# Side-chain changes in a minibinder for a histidine kinase domain

The target is the signal transduction histidine kinase subgroup 3 dimerisation and phosphoacceptor domain-containing protein from Pseudonocardiaceae.

Target sequence: MNGRPGPLLRRVGGWPTRLRPPSPRTARLRHDLEQAVHDGPALRTSALALELGLLAVTVTDPCLRDRVEAVQDTVREVIDDLRAVGEALYPPVLTGAGVEPALRSVAERRDITLDLRGPTEHLDRRARVRTCLLIADHLRTLAPGSAARVRVAVGRRFARVRITSDEPGQARRRHWAVVRCG

Starting binder: MSREEEKELILKVLNEFFDEFSDDLDPFQVRVLKVFDDDLVELIVDFFERLKKLIKEEIEEVANA

Here is the predicted structure of the unmutated complex.
């Protein structure tokens, strides 16, 4: 029974809010979509960047050379944006490096101070992915300069996640989630 | 090569890229919209439309150069 918090919890910044981890199906699809972005448009745009490099040394008209350089800048922007979308879908290095390095990378890119504790390495593969996505999705809602304290407790059938967030100029907020495991 | 031949070469490269880039993205967007009801998904679709627009604008700039 998830009742309302008592008066003392209101003084600490309000009632803890439940977060919902992505379903196993959604997590698999996010991974497939990230691979599709990487293997399709991102790879194709990287190939264009190389081709533009060749055009830049071939074109002799000064105006057209300036246009090729402008296109190179735009292509660089498109590549960076495609990589950012892919990372939002499925944080990189999750399979090889695990939950903690993936989440620290997300926090660093977003200028968030992350204090992560708990035995995430004990999670089975599916629960590991869902827990990582859950936390990463929350970190993306925080303003730069925020701090997030994340605690993960791993049981036989469930992992419990608690997140305390301190955004500049805002009251401390608390969130929790449960991820099936085992 | 003449200036016109150089422009045609640049436009050929960019138009071929745009066609293949759009071919990659259009079926992807349809699949995403049909399967998900995730807020992140709708933002991603709008994001891809912006990327196509950026490339199309560069093609226009070259054509008018």
């Amino acid at each position: 029974m998830n009742g309302r918090p008592g008066p003392l919890l209101r003084r600490v910044g309000g009632w803890p809010t439940r977060l919902r981890p992505p379903s196993p199906r959604t997590a698999r699809l996010r991974h497939d979509l990230e691979q599709a972005v990487h293997d399709g448009p991102a790879l194709r745009t990287s190939a264009l960047a190389l081709e533009l490099g060749l055009l830049a040394v071939t074109v002799t008209d000064p105006c057209l050379r300036d246009r090729v350089e402008a296109v190179q800048d735009t292509v660089r922007e498109v590549i960076d944006d495609l990589r950012a979308v892919g990372e939002a879908l499925y944080p990189p290095v999750l399979t090889g490096a695990g939950v903690e390095p993936a989440l620290r990378s997300v926090a660093e890119r977003r200028d968030i101070t992350l204090d992560l504790r708990g035995p995430t390495e004990h999670l089975d593969r599916r629960a590991r992915v869902r827990t990582c996505l859950l936390i990463a999705d929350h970190l993306r809602t925080l303003a730069p300069g925020s701090a997030a304290r994340v605690r993960v407790a791993v049981g036989r059938r469930f992992a419990r996640v608690r997140i305390t967030s301190d955004e500049p100029g805002q009251a401390r907020r608390r969130h929790w989630a449960v991820v099936r495991c085992g | 090569m003449s200036r016109e031949e150089e422009k045609e070469l640049i436009l050929k490269v960019l138009n071929e890229f745009f066609d293949e880039f759009s071919d990659d993205l259009d079926p992807f967007q349809v699949r995403v919209l049909k399967v998900f009801d995730d807020d992140l998904v709708e933002l991603i679709v709008d994001f891809f439309e912006r990327l196509k627009k950026l490339i199309k604008e560069e093609i226009e700039e070259v054509a008018n150069a």

All structures and binding effects described here are computed, not measured.

Step 1. F21R/F36K/F47H replaces three binder phenylalanines: F21 rests on target P41 and V78, F36 on target T26, L29 and L33, and F47 on target D81 and V85. Predicted affinity falls sharply against the starting design, which remains the incumbent. No reliable complex emerges. Putting charged or polar groups on largely nonpolar patches is a likely cause, though the mutations cannot be judged separately.

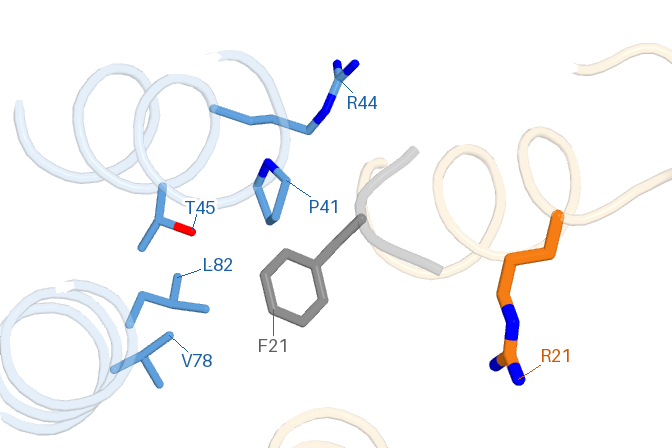
F21R overlaid on the earlier pose near target P41 and V78, with the old side chain gray, the new one orange and target residues blue. The close-ups each come from a single predicted structure, whose polar contacts are dashed; the text follows the consensus of the predictions, so the two can differ.

Step 2. E58Q neutralizes a binder glutamate that forms a salt bridge with target R67, touches V71 and T74, and hydrogen-bonds to T74. The variant and the incumbent are predicted to be about equivalent, and the incumbent stays. Glutamine keeps the packing and hydrogen bond but loses the bridge, while binder R50 pairs with target E77. The charge at 58 seems dispensable, or the new pair compensates.

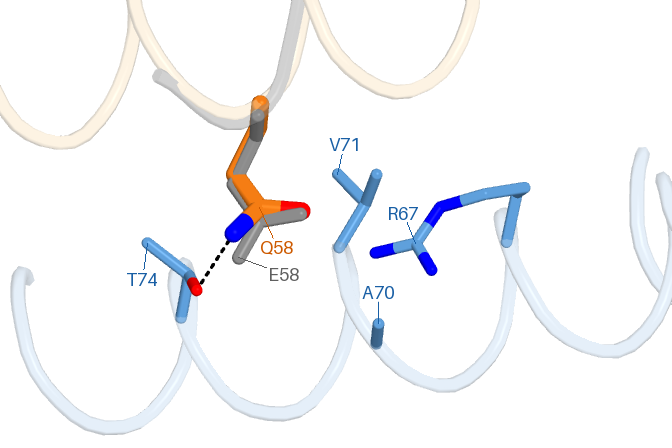
E58Q beside target R67, V71 and T74.

Step 3. L14Q changes a binder leucine lying against target L48 and V71. The binder is now expected to bind far less readily, and the mutation is dropped. The model finds no dependable pose. An amide between these aliphatic side chains would probably shed water without gaining hydrogen-bond partners.

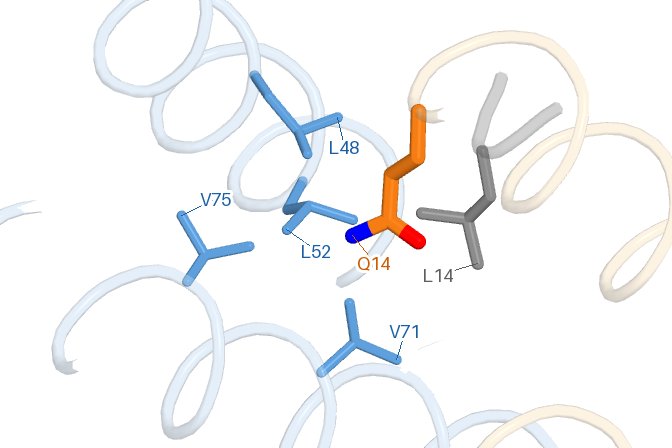
L14Q overlaid on the earlier pose, among target L48, L52, V71 and V75.

Step 4. L9D/D38E/F47L alters binder L9, which touches target L55; D38, a loop residue without steady target contact; and F47, which covers target D81 and V85. The computed verdict is much worse, so the incumbent stands. The variant cannot be placed with confidence. A carboxylate against target L55 is a plausible cost, as is the smaller side chain at 47.

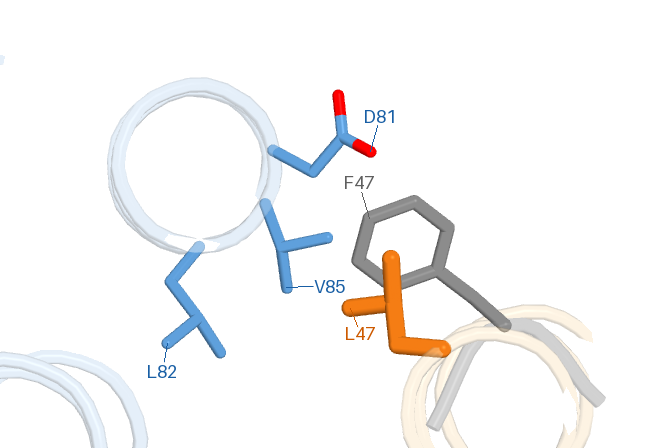
F47L overlaid on the earlier pose, near target D81, L82 and V85.

Step 5. D38G removes the side chain of that same binder loop residue, which has no lasting partner on the target. With it applied, predicted binding is essentially maintained, and the incumbent is unchanged. Glycine makes no steady contact either, suggesting that this position contributes little to recognition.

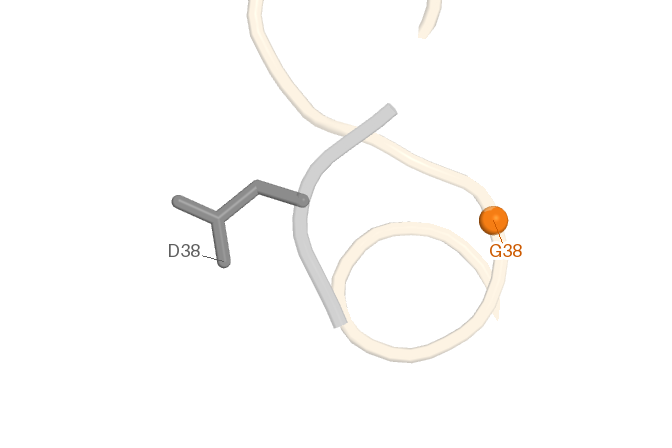
D38G with the old binder overlaid on the new pose and no target residue close enough to draw.

Step 6. F28I puts a branched aliphatic side chain in place of a binder ring that contacts target L33, A36 and V37. There is reason to expect stronger binding, and the variant becomes the incumbent. I28 keeps A36 and V37 and exchanges L33 for P41. Elsewhere, binder D24 settles against target R44 and binder R50 pairs with target E77, while binder F48 leaves target L82. The compact isoleucine may fit this patch of small residues more closely.

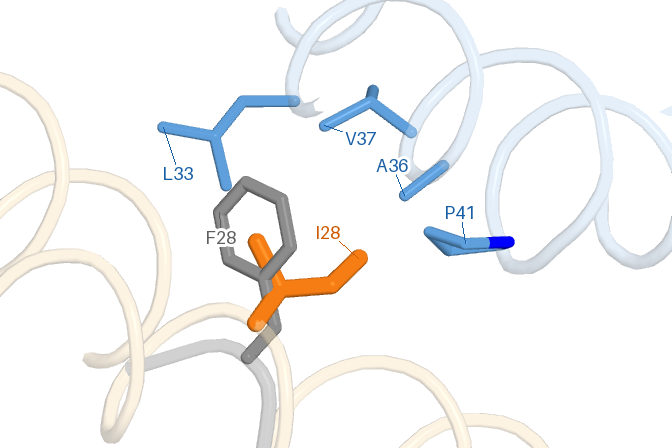
F28I among target L33, A36, V37 and P41.

Step 7. In D24P/L43F/E61D, binder D24 touches target G40, P41 and R44 and forms a salt bridge with R44, L43 grazes target A88, and E61 lies against target R67. Predicted affinity is diminished relative to the incumbent, and the set is discarded. F43 reaches target V85 and D61 gains a bridge to R67, but P24 has no steady contact, and binder E20 and I28 lose packing against target R44 and A36, respectively. Proline may outweigh the gains, since it removes a charge pair and tends to distort a helix.

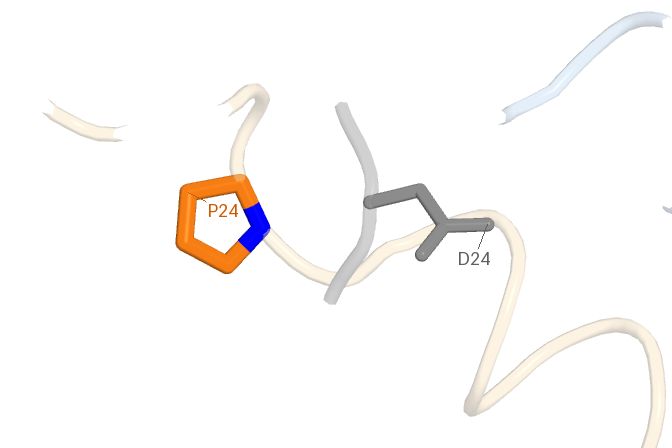
D24P with the old binder overlaid on the new pose and no target residue close enough to draw.

Step 8. K7F/E20G/L51M changes binder K7, which touches target L64; E20, which lies along target R44 in a salt bridge; and L51, which meets target V78, D81 and L82. The variant is predicted to bind more strongly and becomes the incumbent, carrying F28I with it. F7 and M51 keep their predecessors' partners, and G20 hydrogen-bonds to R44 through its backbone. Binder F47 gains target A84, while binder L14, F21 and D24 lose packing against target L48, L82 and R44, respectively. A flexible methionine or a more hydrophobic neighbor for L64 could help, but no single mutation can be credited.

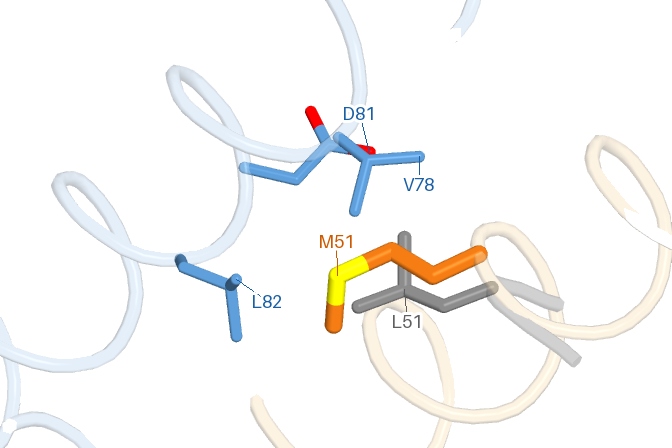
L51M against target V78, D81 and L82.

Step 9. F7K/K34E/E61G restores lysine at binder position 7, beside target L64, reverses the charge of K34, which lacks steady contact, and truncates E61, which touches target R67. The binder is expected to bind much as before, and the incumbent is retained. K7 still meets L64, E34 finds no steady partner, and the G61 backbone hydrogen-bonds to R67. Unless the effects cancel, the ring at 7 is not essential.

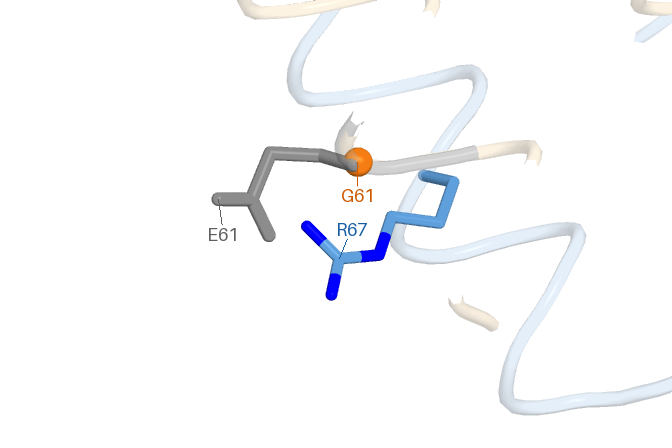
E61G beside target R67.

Step 10. V35L lengthens a binder side chain that rests on target L29. The prediction is far worse, and valine stays. L35 has no steady contact and the pose shifts: binder I28 loses target A36 and V37 to binder L25, F21 leaves target V78, and binder Q29 meets target L33. The longer, differently branched leucine may not fit where valine does, displacing contacts farther along the helix.

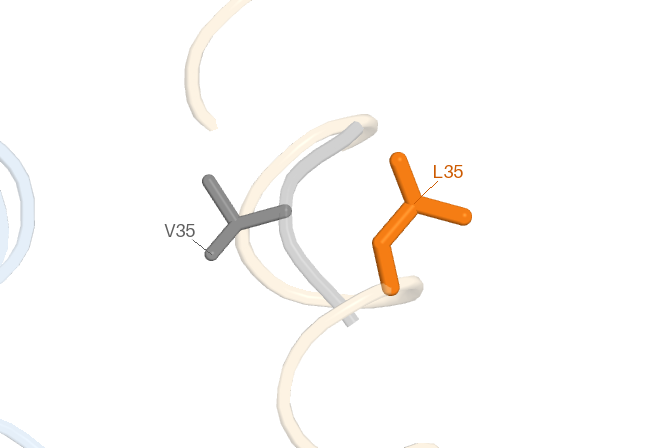
V35L with the old binder overlaid on the new pose and no target residue close enough to draw.

Step 11. R3E/L14M/F17Y changes binder R3, next to target D61; L14, on target V71; and F17, on target R44, T45 and L48. With these applied, modelled binding is greatly reduced, and none is kept. No trustworthy pose results. E3 could repel D61, and the tyrosine hydroxyl or longer methionine could disturb close packing.

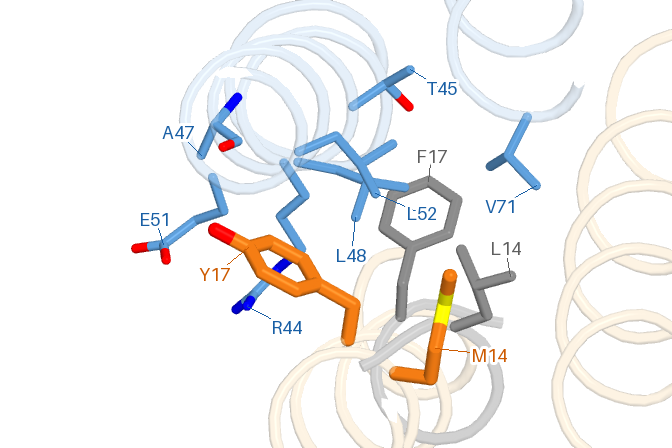
F17Y and L14M near target R44, T45, L48 and V71.

Step 12. F17Y/L25W/M51Q again alters binder F17, on target R44, T45 and L48, along with L25, on target P41, and M51, on target V78, D81 and L82. There is reason to expect much weaker binding, so the incumbent holds. The binding mode is unresolved. Tryptophan may crowd P41, and glutamine brings polarity to a mostly nonpolar site. F17Y is shared with step 11 but is isolated in neither.

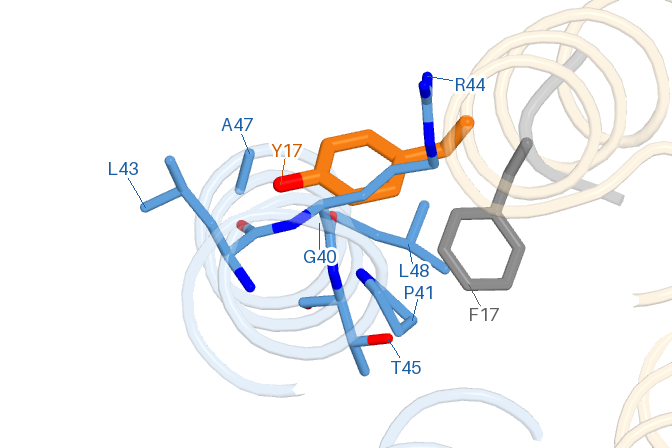
F17Y overlaid on the earlier pose, near target R44, T45 and L48.

Step 13. L14M/I28Y/M51W changes binder L14, on target V71; I28, on target A36, V37 and P41; and M51, on target V78, D81 and L82. Predicted affinity drops steeply, and the variant is set aside. It yields no credible complex. Crowding by the large rings is a reasonable explanation, consistent with step 6, although L14M may also contribute.

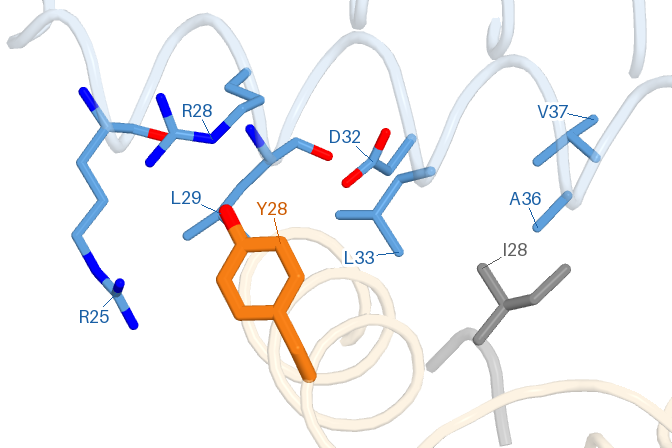
I28Y overlaid on the earlier pose, near target L33, A36 and V37.

Step 14. I55L moves the branch point of a binder side chain touching target V78. Variant and incumbent are computed to bind about equally, and isoleucine is kept. L55 preserves the contact, and binder E58 additionally reaches target A70. This site appears to accept either isomer.

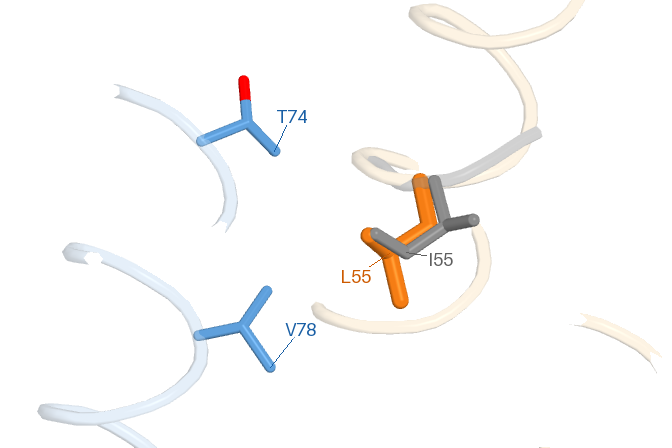
I55L beside target T74 and V78.

Step 15. In E6L/V32M/F48I, binder E6 touches target V59 and T60 and hydrogen-bonds to T60 and the backbone of T60 and D61; V32 brushes target L33; and F48 rests on target V85. The binder is predicted to bind far less readily, and the mutations are rejected. No pose is well supported. Leucine cannot reproduce the glutamate's hydrogen bonds to the target loop, a likely loss, though the other mutations may share the blame.

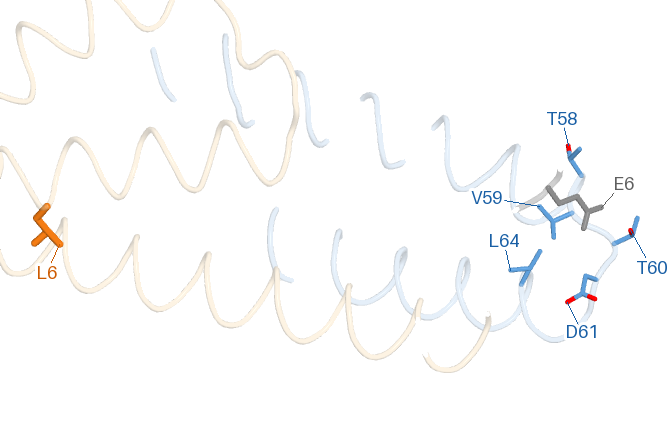
E6L overlaid on the earlier pose, near target V59, T60 and D61.

The best design overall is the incumbent from step 8, K7F/E20G/F28I/L51M. It has a confidently modelled interface and is predicted to bind better than the start.

Final binder: MSREEEFELILKVLNEFFDGFSDDLDPIQVRVLKVFDDDLVELIVDFFERMKKLIKEEIEEVANA

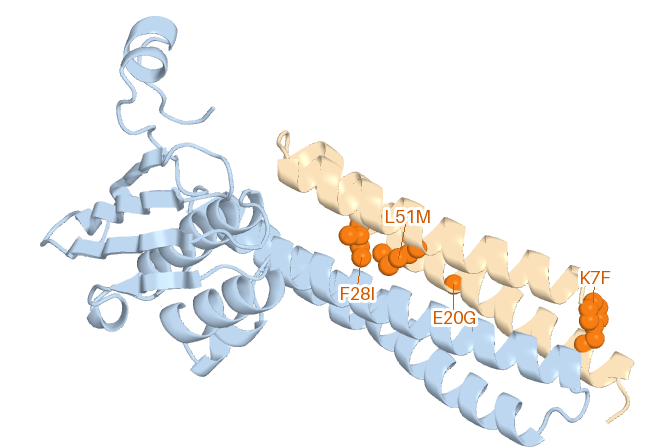
The final complex, with the target pale blue, the binder pale orange and side chains that differ from the start as orange spheres.

The predictions favor a binder whose two helices present closely fitted nonpolar side chains. Binder position 14 calls for a hydrophobe such as leucine against target V71, position 28 for isoleucine rather than phenylalanine at target A36, V37 and P41, and position 35 for valine at target L29. Leucine or methionine serves at 51, and isoleucine or leucine at 55, both near target V78. L9 and the phenylalanines at 17, 21, 36, 47 and 48 are best retained, though the evidence comes only from combined mutations.

On similarly indirect evidence, the favored polar contacts are binder E6 with the target T60–D61 loop and binder D24 with target R44. Binder positions 7, 34, 38, 58 and 61 appear more forgiving. The predictions argue against polar groups on the nonpolar face, extra bulk at fitted sites, and proline within the contacting helix.